Fitting a nanobody to a probable Fe(2+)-trafficking protein

A surface that mixes exposed hydrocarbon with polar and charged groups poses a double problem: a binder must cover the oily parts while replacing the hydrogen bonds to water that the polar parts lose. The target here, a probable Fe(2+)-trafficking protein from Pseudomonadota, offers such a surface, made of a proline-rich loop, a loop bearing methionine, and helices carrying threonine, glutamine and arginine. Structures and outcomes alike are computed rather than measured, with each comparison reflecting how a structure prediction model rates the variant's interface.

Target sequence: MSRTVFCRKHQQELEGLERPPFPGPAGEDVFNNISRQAWDEWTAHQTRLINEKRLNTMDKEARKYLTEQRTKFLSGDDYDKAEGYVPEKN

Starting nanobody: QVQLVESGGGLVQPGRSLRLSCAASGYTISYFITAWYRQAPGKQRELVASIPNPSNKDYADSVKGRFTISRDNGKNTVYLQMNSLKPEDTAVYYCNVDFIDYWGQGTQVTVSS

Predicted structure:
Amino acid sequence: MSRTVFCRKHQQELEGLERPPFPGPAGEDVFNNISRQAWDEWTAHQTRLINEKRLNTMDKEARKYLTEQRTKFLSGDDYDKAEGYVPEKN
Amino acid sequence: QVQLVESGGGLVQPGRSLRLSCAASGYTISYFITAWYRQAPGKQRELVASIPNPSNKDYADSVKGRFTISRDNGKNTVYLQMNSLKPEDTAVYYCNVDFIDYWGQGTQVTVSS
Repeated sequence: MSRTVFCRKHQQELEGLERPPFPGPAGEDVFNNISRQAWDEWTAHQTRLINEKRLNTMDKEARKYLTEQRTKFLSGDDYDKAEGYVPEKN
Repeated sequence: QVQLVESGGGLVQPGRSLRLSCAASGYTISYFITAWYRQAPGKQRELVASIPNPSNKDYADSVKGRFTISRDNGKNTVYLQMNSLKPEDTAVYYCNVDFIDYWGQGTQVTVSS
């Protein structure tokens, strides 16, 4: 029996995570308000950010940036991607 | 929640090798950036290696060329292969996901003659 949440990112009822992904208020927020689909999309986006910006995860600033981007991505804001947004075709 | 269990530590002579394991349960390990930290007595915990994705591995300068981080998705496990061990590598080693402040017991590595 899977649980559903009203996903803040996608604005609809979707399958939620089985448990908070990490402890603390941010983890509880994801558990209550973010679908599994949105979390998987974040994971893919995180990989893109690391590759496109050539982040070295040994750097504190890179880790801080990734934490901040997770918050923005999952907040339900309407912003587009910061890098790689300019389409080359069209 | 992801549960992480470190193993593979021990007492070894300088120049020898050890392989640490970080077994995960609860979620699939590939959903997270996995990292190894270490903490020597009286020192701050320091990041040693991370594997953000299969194509990207990052290392502290002090271990480059000697340590290799790897991931086996089939076993849901991350490894740290430690070659050419030195006394300064003596520490408790911890695995971690997504750089969060959540830590297990770790595994002790002691490099001594």

Numbering is sequential along each chain, not an antibody scheme, and all changes are in the nanobody. Its first binding loop, CDR1, starts out against the target's Arg19 and Gln46. CDR2 meets the target's Thr47, Ile50 and Asn56 through Met58, while CDR3 reaches the target's Phe22, Thr57 and Arg63. Each variant is built from and compared with the reference, the best design so far.

The first variant changes proline 52 to serine, asparagine 53 to isoleucine and aspartate 58 to isoleucine, all in CDR2. Pro52 rests on the target's Ile50 and Asn53 on its Thr47, while Asp58 lies against target Asn56 and Met58 and hydrogen-bonds to both the backbone and side chain of Thr57. The variant scores far below the reference. It has no reliable pose, though lost packing and hydrogen bonds are plausible costs.

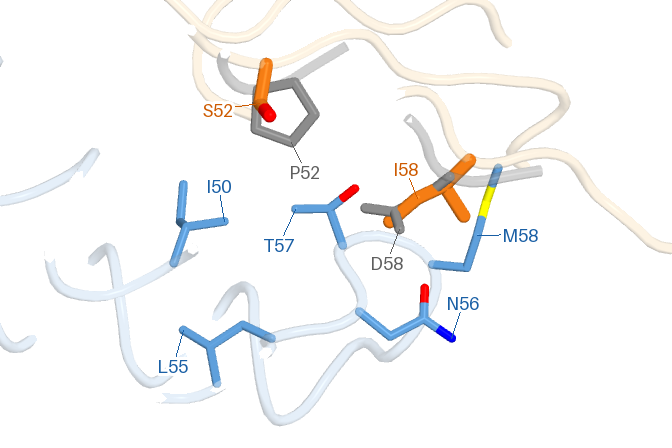
Aspartate 58 to isoleucine and proline 52 to serine, with old side chains gray, new ones orange, and target residues including Ile50 and Thr57 blue. These views use one predicted model apiece and draw its polar contacts as dashes; the text counts only contacts that most of the models share.

The next changes are tyrosine 59 to aspartate in CDR2, with phenylalanine 99 to tryptophan and isoleucine 100 to leucine in CDR3. Tyr59 grazes the target's Met58, Phe99 lies against its Thr57 and Arg63, and Ile100 meets its Phe22. This combination scores below the reference. Its placement is uncertain, but the reshaped CDR3 side chains may fit poorly despite remaining hydrophobic.

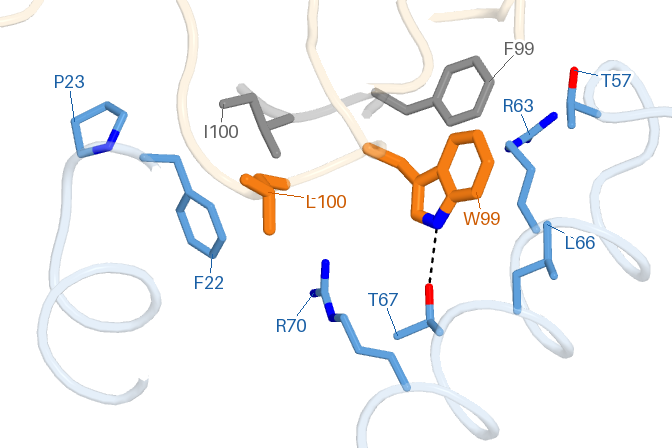
Phenylalanine 99 to tryptophan and isoleucine 100 to leucine, with target Phe22, Thr57 and Arg63.

Phenylalanine 32 to leucine, in CDR1, is paired with phenylalanine 99 to leucine. Phe32 only brushes the target's Pro21, whereas Phe99 presses on its Thr57 and Arg63. The pair scores below the reference, without a dependable structure. A flat ring can lie along an arginine in a way that branched leucine cannot, which may matter at position 99.

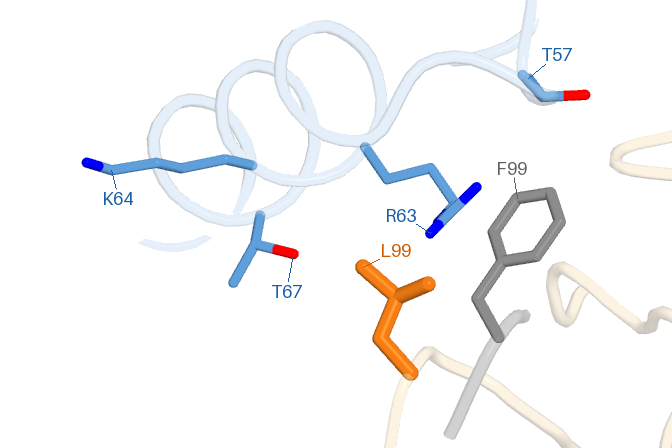
Phenylalanine 99 to leucine, beside target Thr57 and Arg63.

Another variant combines aspartate 58 to arginine with aspartate 98 to glutamate. Asp58 hydrogen-bonds to the target's Thr57, while Asp98, in CDR3, has no lasting target contact. The result scores below the reference. No new contacts can be trusted, although arginine's side chain cannot accept hydrogen bonds as aspartate's does.

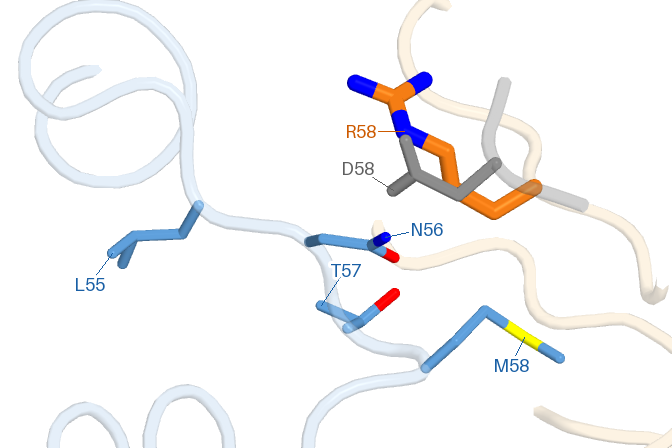
Aspartate 58 to arginine, beside target Asn56, Thr57 and Met58.

Phenylalanine 32 to leucine and aspartate 98 to glutamate now come together, replacing one residue that skims the target's Pro21 and another without a steady partner. This variant scores above the reference, and both changes are carried forward. Glu98 forms a salt bridge with the target's Arg70, hydrogen-bonds to its Gln46 and lies against its Phe22. Leu32 lightly touches target Pro21 and Trp39, and the binder's Tyr31 gains contact with target Thr43. Glutamate's extra methylene probably brings the carboxylate within reach of its partners. Each change has already appeared in a lower-scoring variant, so the accompanying changes matter.

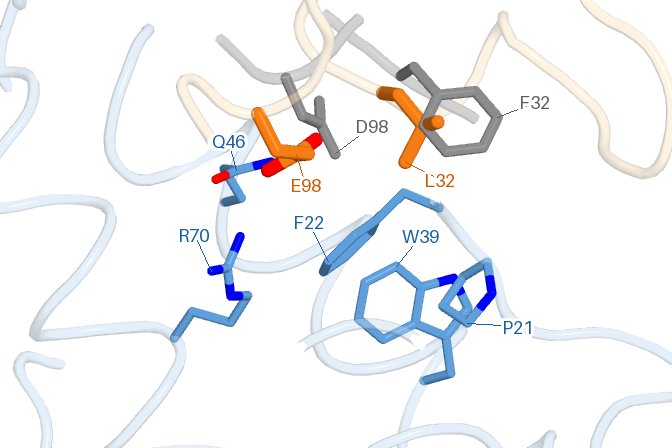
Aspartate 98 to glutamate and phenylalanine 32 to leucine, with target Trp39, Gln46 and Arg70.

Serine 50 to threonine, in CDR2, comes with asparagine 53 to aspartate and phenylalanine 99 to tyrosine. Ser50 hydrogen-bonds to the target's Thr57, Asn53 now grazes its Thr47, Ile50 and Asn51, and Phe99 covers its Thr57 and Arg63. Together they score below the reference. Thr50 and Tyr99 both hydrogen-bond to target Thr57, and Asp53 meets target Thr47, but the binder's framework Leu47 loses target Arg63. That loss, or the cost of partly burying a charge, may outweigh the added bond.

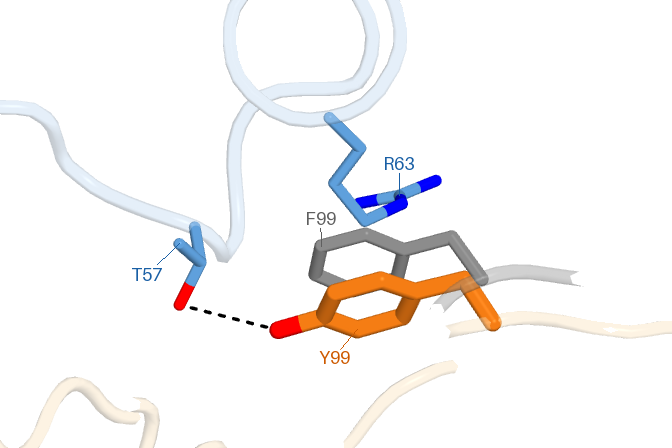
Phenylalanine 99 to tyrosine, with target Thr57 and Arg63.

The following variant changes tyrosine 27 to serine in CDR1, along with proline 52 to leucine and aspartate 58 to arginine. In the reference, Tyr27 rests on the target's Pro21, Pro52 rests on its Thr57, and Asp58 still hydrogen-bonds to that threonine. Scoring above the reference, this variant replaces it. Ser27 hydrogen-bonds to the target backbone at Pro20 and Pro21, Leu52 covers target Thr47 and Ile50, and Arg58 lies along target Met58. Leu32 also settles against target Trp39, and Glu98 adds a backbone hydrogen bond to target Arg70. A small hydroxyl donor suits a proline-rich loop, whose backbone mainly offers acceptors, and these gains together may repay the loss of Asp58's bonds.

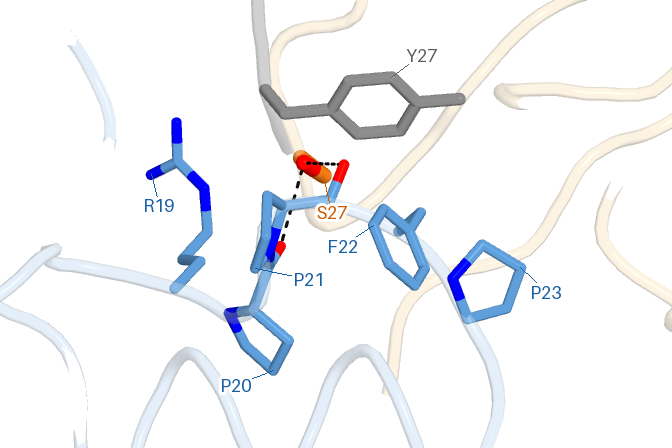
Tyrosine 27 to serine, beside target Pro20 and Pro21.

Tyrosine 59 to aspartate is next joined by tyrosine 102 to lysine. Tyr59 skims the target's Met58, and Tyr102, in CDR3, lies over its Pro23 and Gly24. The pair scores far below the reference and cannot be placed reliably. Aromatic rings stack well on proline, so losing the ring at 102 is one possible cause.

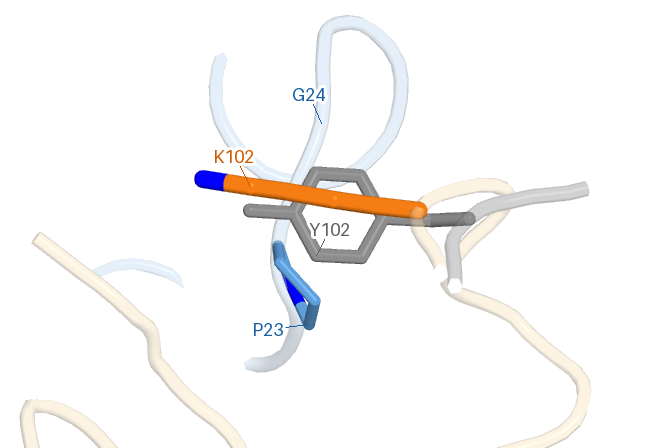
Tyrosine 102 to lysine, laid onto the earlier design's pose, with target Pro23 and Gly24.

Isoleucine 29 to leucine accompanies tyrosine 59 to leucine. Ile29, in CDR1, has no persistent target contact, and Tyr59 just reaches the target's Met58. This variant scores above the reference, and both leucines are kept. Neither gains a contact, and Ser27 loses its bond to target Pro20, so the contacts do not explain the improvement.

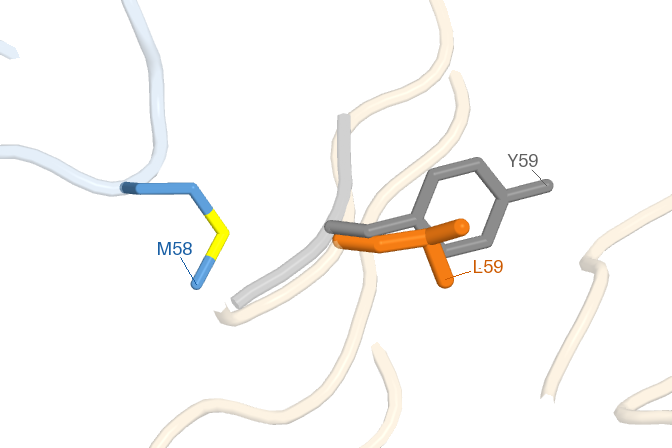
Tyrosine 59 to leucine, beside target Met58.

Within CDR3, glutamate 98 to aspartate is combined with isoleucine 100 to threonine and tyrosine 102 to aspartate. Glu98 links the target's Gln46 and Arg70, while Ile100 and Tyr102 between them cover its Phe22, Pro23 and Gly24. The variant scores far below the reference, with no trustworthy pose. A shorter acid and less hydrophobic cover probably both contribute.

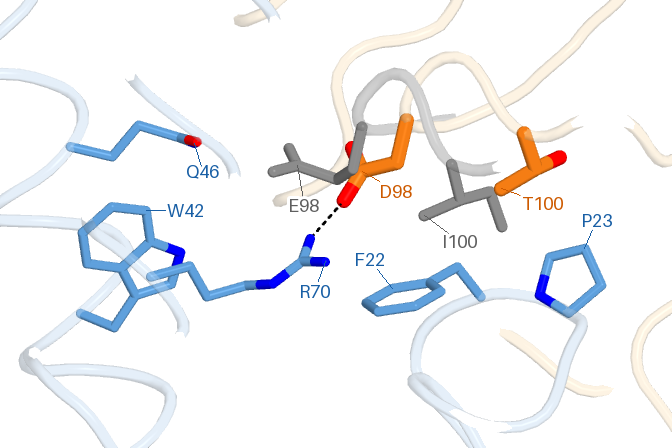
Glutamate 98 to aspartate and isoleucine 100 to threonine, with target Phe22, Gln46 and Arg70.

Leucine 32 to phenylalanine comes with arginine 58 to glutamine and phenylalanine 99 to leucine. Leu32 touches the target's Trp39, Arg58 now hydrogen-bonds to its Asn56 while lying on Met58, and Phe99 meets its Thr57 and Arg63. These changes score far below the reference. The pose is unresolved, and disturbing separate patches at once may leave too little to hold it.

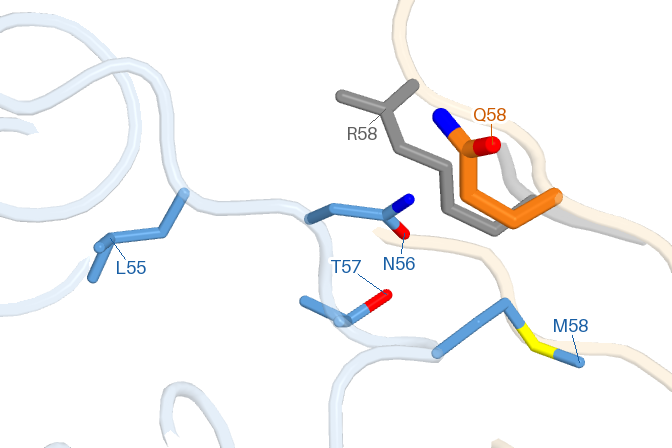
Arginine 58 to glutamine, beside target Asn56 and Met58.

In CDR1, the next variant changes glycine 26 to arginine, serine 27 to glycine and leucine 32 to serine. Gly26 grazes the target's Arg19, Ser27 bonds to its Pro21 backbone, and Leu32 rests on its Trp39. It scores far below the reference. Arg26 lies against target Arg19, but Gly27 and Ser32 make only glancing contacts. Trading a hydrogen bond and hydrophobic packing for a meeting of like charges is probably unfavorable.

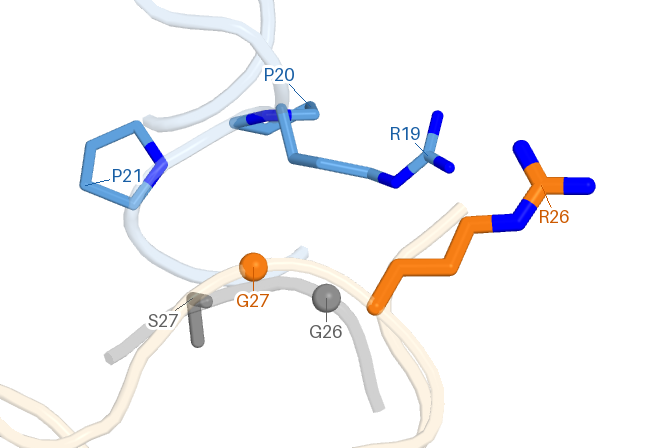
Serine 27 to glycine and glycine 26 to arginine, with target Arg19, Pro20 and Pro21.

Serine 27 to glycine is also tried with arginine 58 to asparagine and, in CDR3, valine 97 to tryptophan. Ser27 bonds to the target's Pro21, Arg58 bonds to its Asn56, and Val97 touches its Phe22. This set scores below the reference. Trp97 spreads across target Pro21 through Pro23 and Asn58 hydrogen-bonds to target Thr57, yet Gly27 merely brushes target Arg19. The added packing may not make up for the missing serine bond.

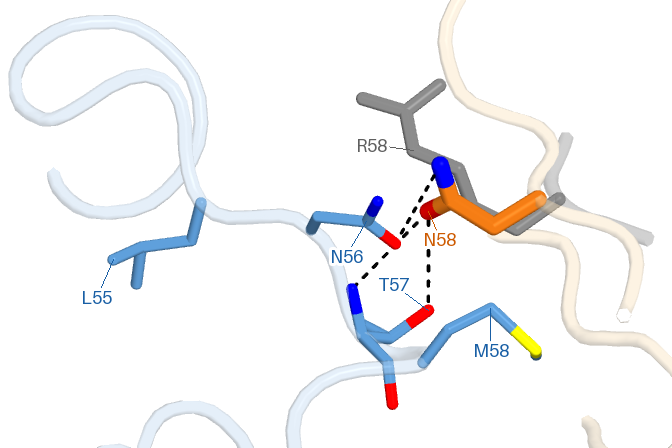
Arginine 58 to asparagine, with target Asn56, Thr57 and Met58.

Serine 27 to threonine, arginine 58 to methionine and isoleucine 100 to leucine follow. Ser27 and Arg58 hydrogen-bond to the target's Pro21 and Asn56 respectively, and Ile100 spans its Phe22 and Pro23. The variant scores far below the reference. Thr27 preserves its bond, but the new methionine offers only packing, Leu100 misses target Pro23, and the binder's Val97 loses target Phe22. Looser CDR3 packing and the lost bond at 58 are the likelier causes.

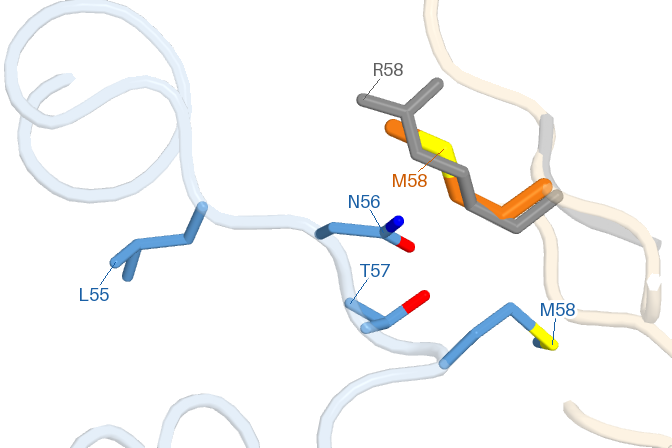
Arginine 58 to methionine, beside the target's Asn56 and Met58.

In CDR2, serine 50 to arginine is paired with leucine 52 to valine. Ser50 hydrogen-bonds to the target's Thr57, and Leu52 rests on its Thr47. The pair scores far below the reference and yields no reliable arrangement. Arginine may be too bulky for serine's place, and valine too short to reach the helix.

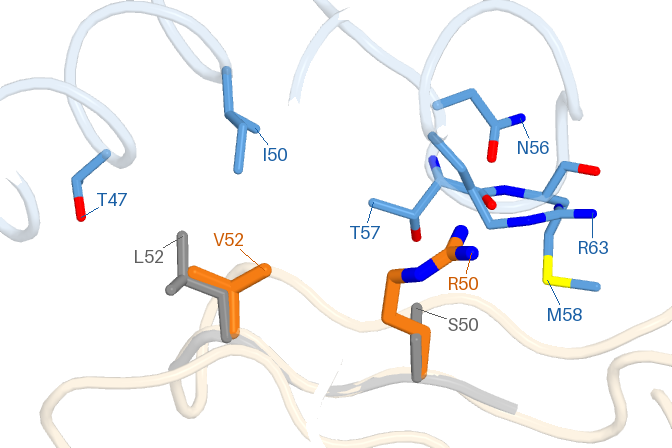
Leucine 52 to valine and serine 50 to arginine, laid onto the earlier design's pose, with target Thr47 and Thr57.

Leucine 32 to tyrosine and glutamate 98 to isoleucine alter, respectively, the contact with the target's Trp39 and those with its Phe22, Gln46 and Arg70. This variant scores far below the reference. Its contacts are uncertain, but isoleucine cannot form a salt bridge, and tyrosine may crowd the target's tryptophan.

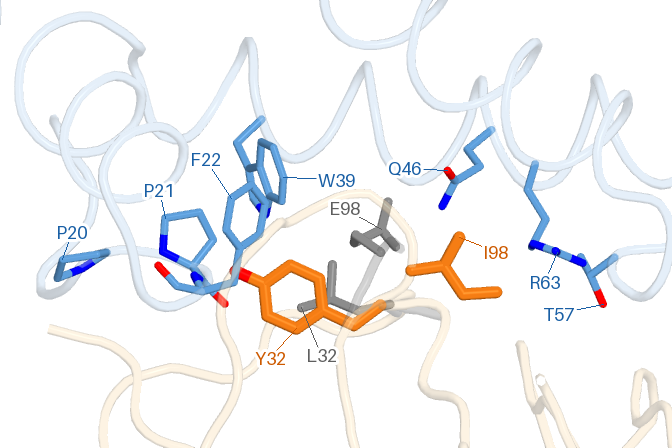
Glutamate 98 to isoleucine and leucine 32 to tyrosine, laid onto the earlier design's pose, with target Phe22, Trp39 and Gln46.

Leucine 32 to asparagine comes with isoleucine 100 to serine. Leu32 meets the target's Trp39, and Ile100 its Phe22 and Pro23. The result scores below the reference. Asn32 hydrogen-bonds to the target's Gln46, Thr47 and Thr43 backbone, and Glu98 picks up target Trp39. However, Ser100 retains only target Phe22, and Ser27 loses its backbone bond. The new hydrogen bonds may do little more than replace bonds to water, while the hold on the proline-rich loop slackens.

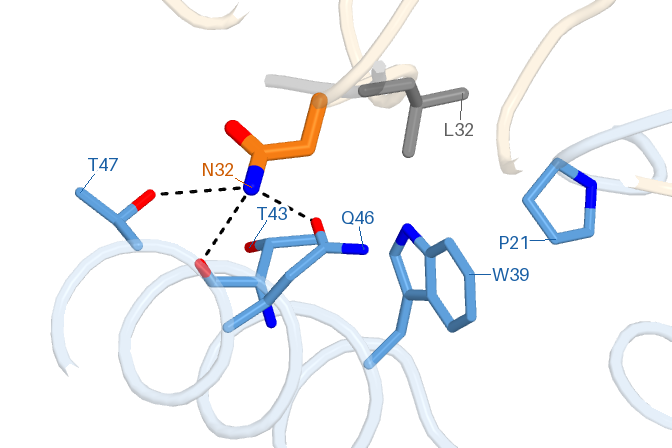
Leucine 32 to asparagine, with target Trp39, Thr43, Gln46 and Thr47.

Serine 27 to valine is combined with phenylalanine 99 to tyrosine. Ser27 bonds to the target's Pro21 backbone, and Phe99 lies on its Thr57 and Arg63. The combination scores far below the reference, leaving the pose in doubt. It may remove a hydroxyl where one is useful and add another where it is hard to accommodate.

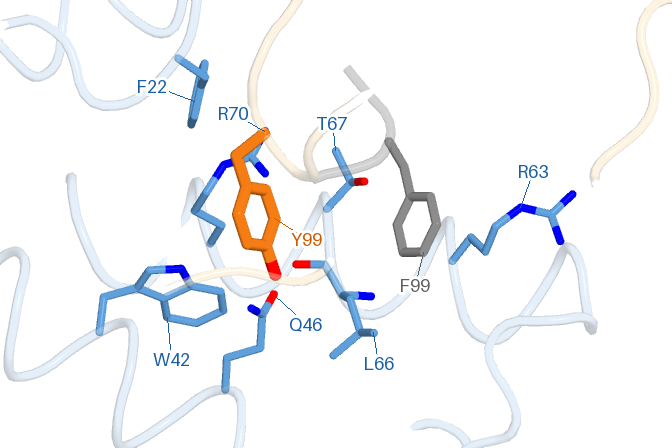
Phenylalanine 99 to tyrosine, laid onto the earlier design's pose, with target Arg63, Leu66 and Thr67.

Phenylalanine 99 to tyrosine is also paired with isoleucine 100 to phenylalanine. Phe99 contacts the target's Thr57 and Arg63, and Ile100 its Phe22 and Pro23. This variant scores far below the reference. No dependable pose emerges, though enlarging adjacent side chains could crowd CDR3.

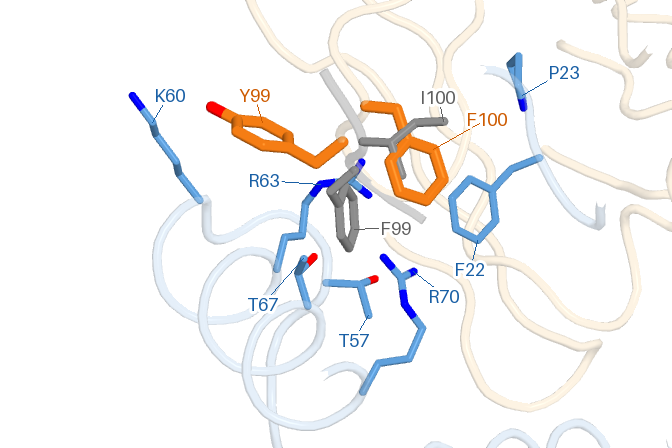
Phenylalanine 99 to tyrosine and isoleucine 100 to phenylalanine, with target Phe22, Pro23, Thr57 and Arg63.

The best design overall carries Ser27, Leu29, Leu32, Leu52, Arg58, Leu59 and Glu98 in place of the original residues. It scores far above the starting nanobody, and its interface is predicted with moderate confidence.

Final nanobody: QVQLVESGGGLVQPGRSLRLSCAASGSTLSYLITAWYRQAPGKQRELVASILNPSNKRLADSVKGRFTISRDNGKNTVYLQMNSLKPEDTAVYYCNVEFIDYWGQGTQVTVSS

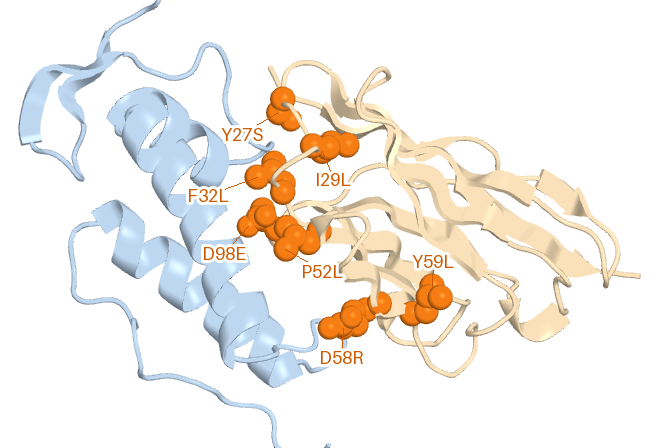
The whole final complex, with the target pale blue, the binder pale orange, and side chains that differ from the start as orange spheres.

Because the changes come in groups, preferences at single positions remain inferences. Along the target's proline-rich loop, the predictions favor a small hydrogen-bond donor, the binder's Ser27, beside hydrophobic cover from Val97, Ile100 and Tyr102, supported by framework Val2 and Leu4. Toward the helices, they favor an acid at 98 long enough to reach target Gln46 and Arg70, a plain aromatic ring at 99 against target Arg63, and leucines at 32 and 52 against target Trp39 and Thr47. At the target's Asn56 through Met58, they favor a small hydroxyl at binder position 50 and accommodate an arginine at 58 that both packs and hydrogen-bonds.

The predictions argue against shortening or neutralizing Glu98, removing the hydroxyl of Ser27, adding bulk at 50, or putting polar residues in place of Leu32 and charges in place of Tyr102. Every variant that alters Phe99 or Ile100 scores below its reference, even with a similar side chain, which suggests that this target selects for shape as well as hydrophobicity.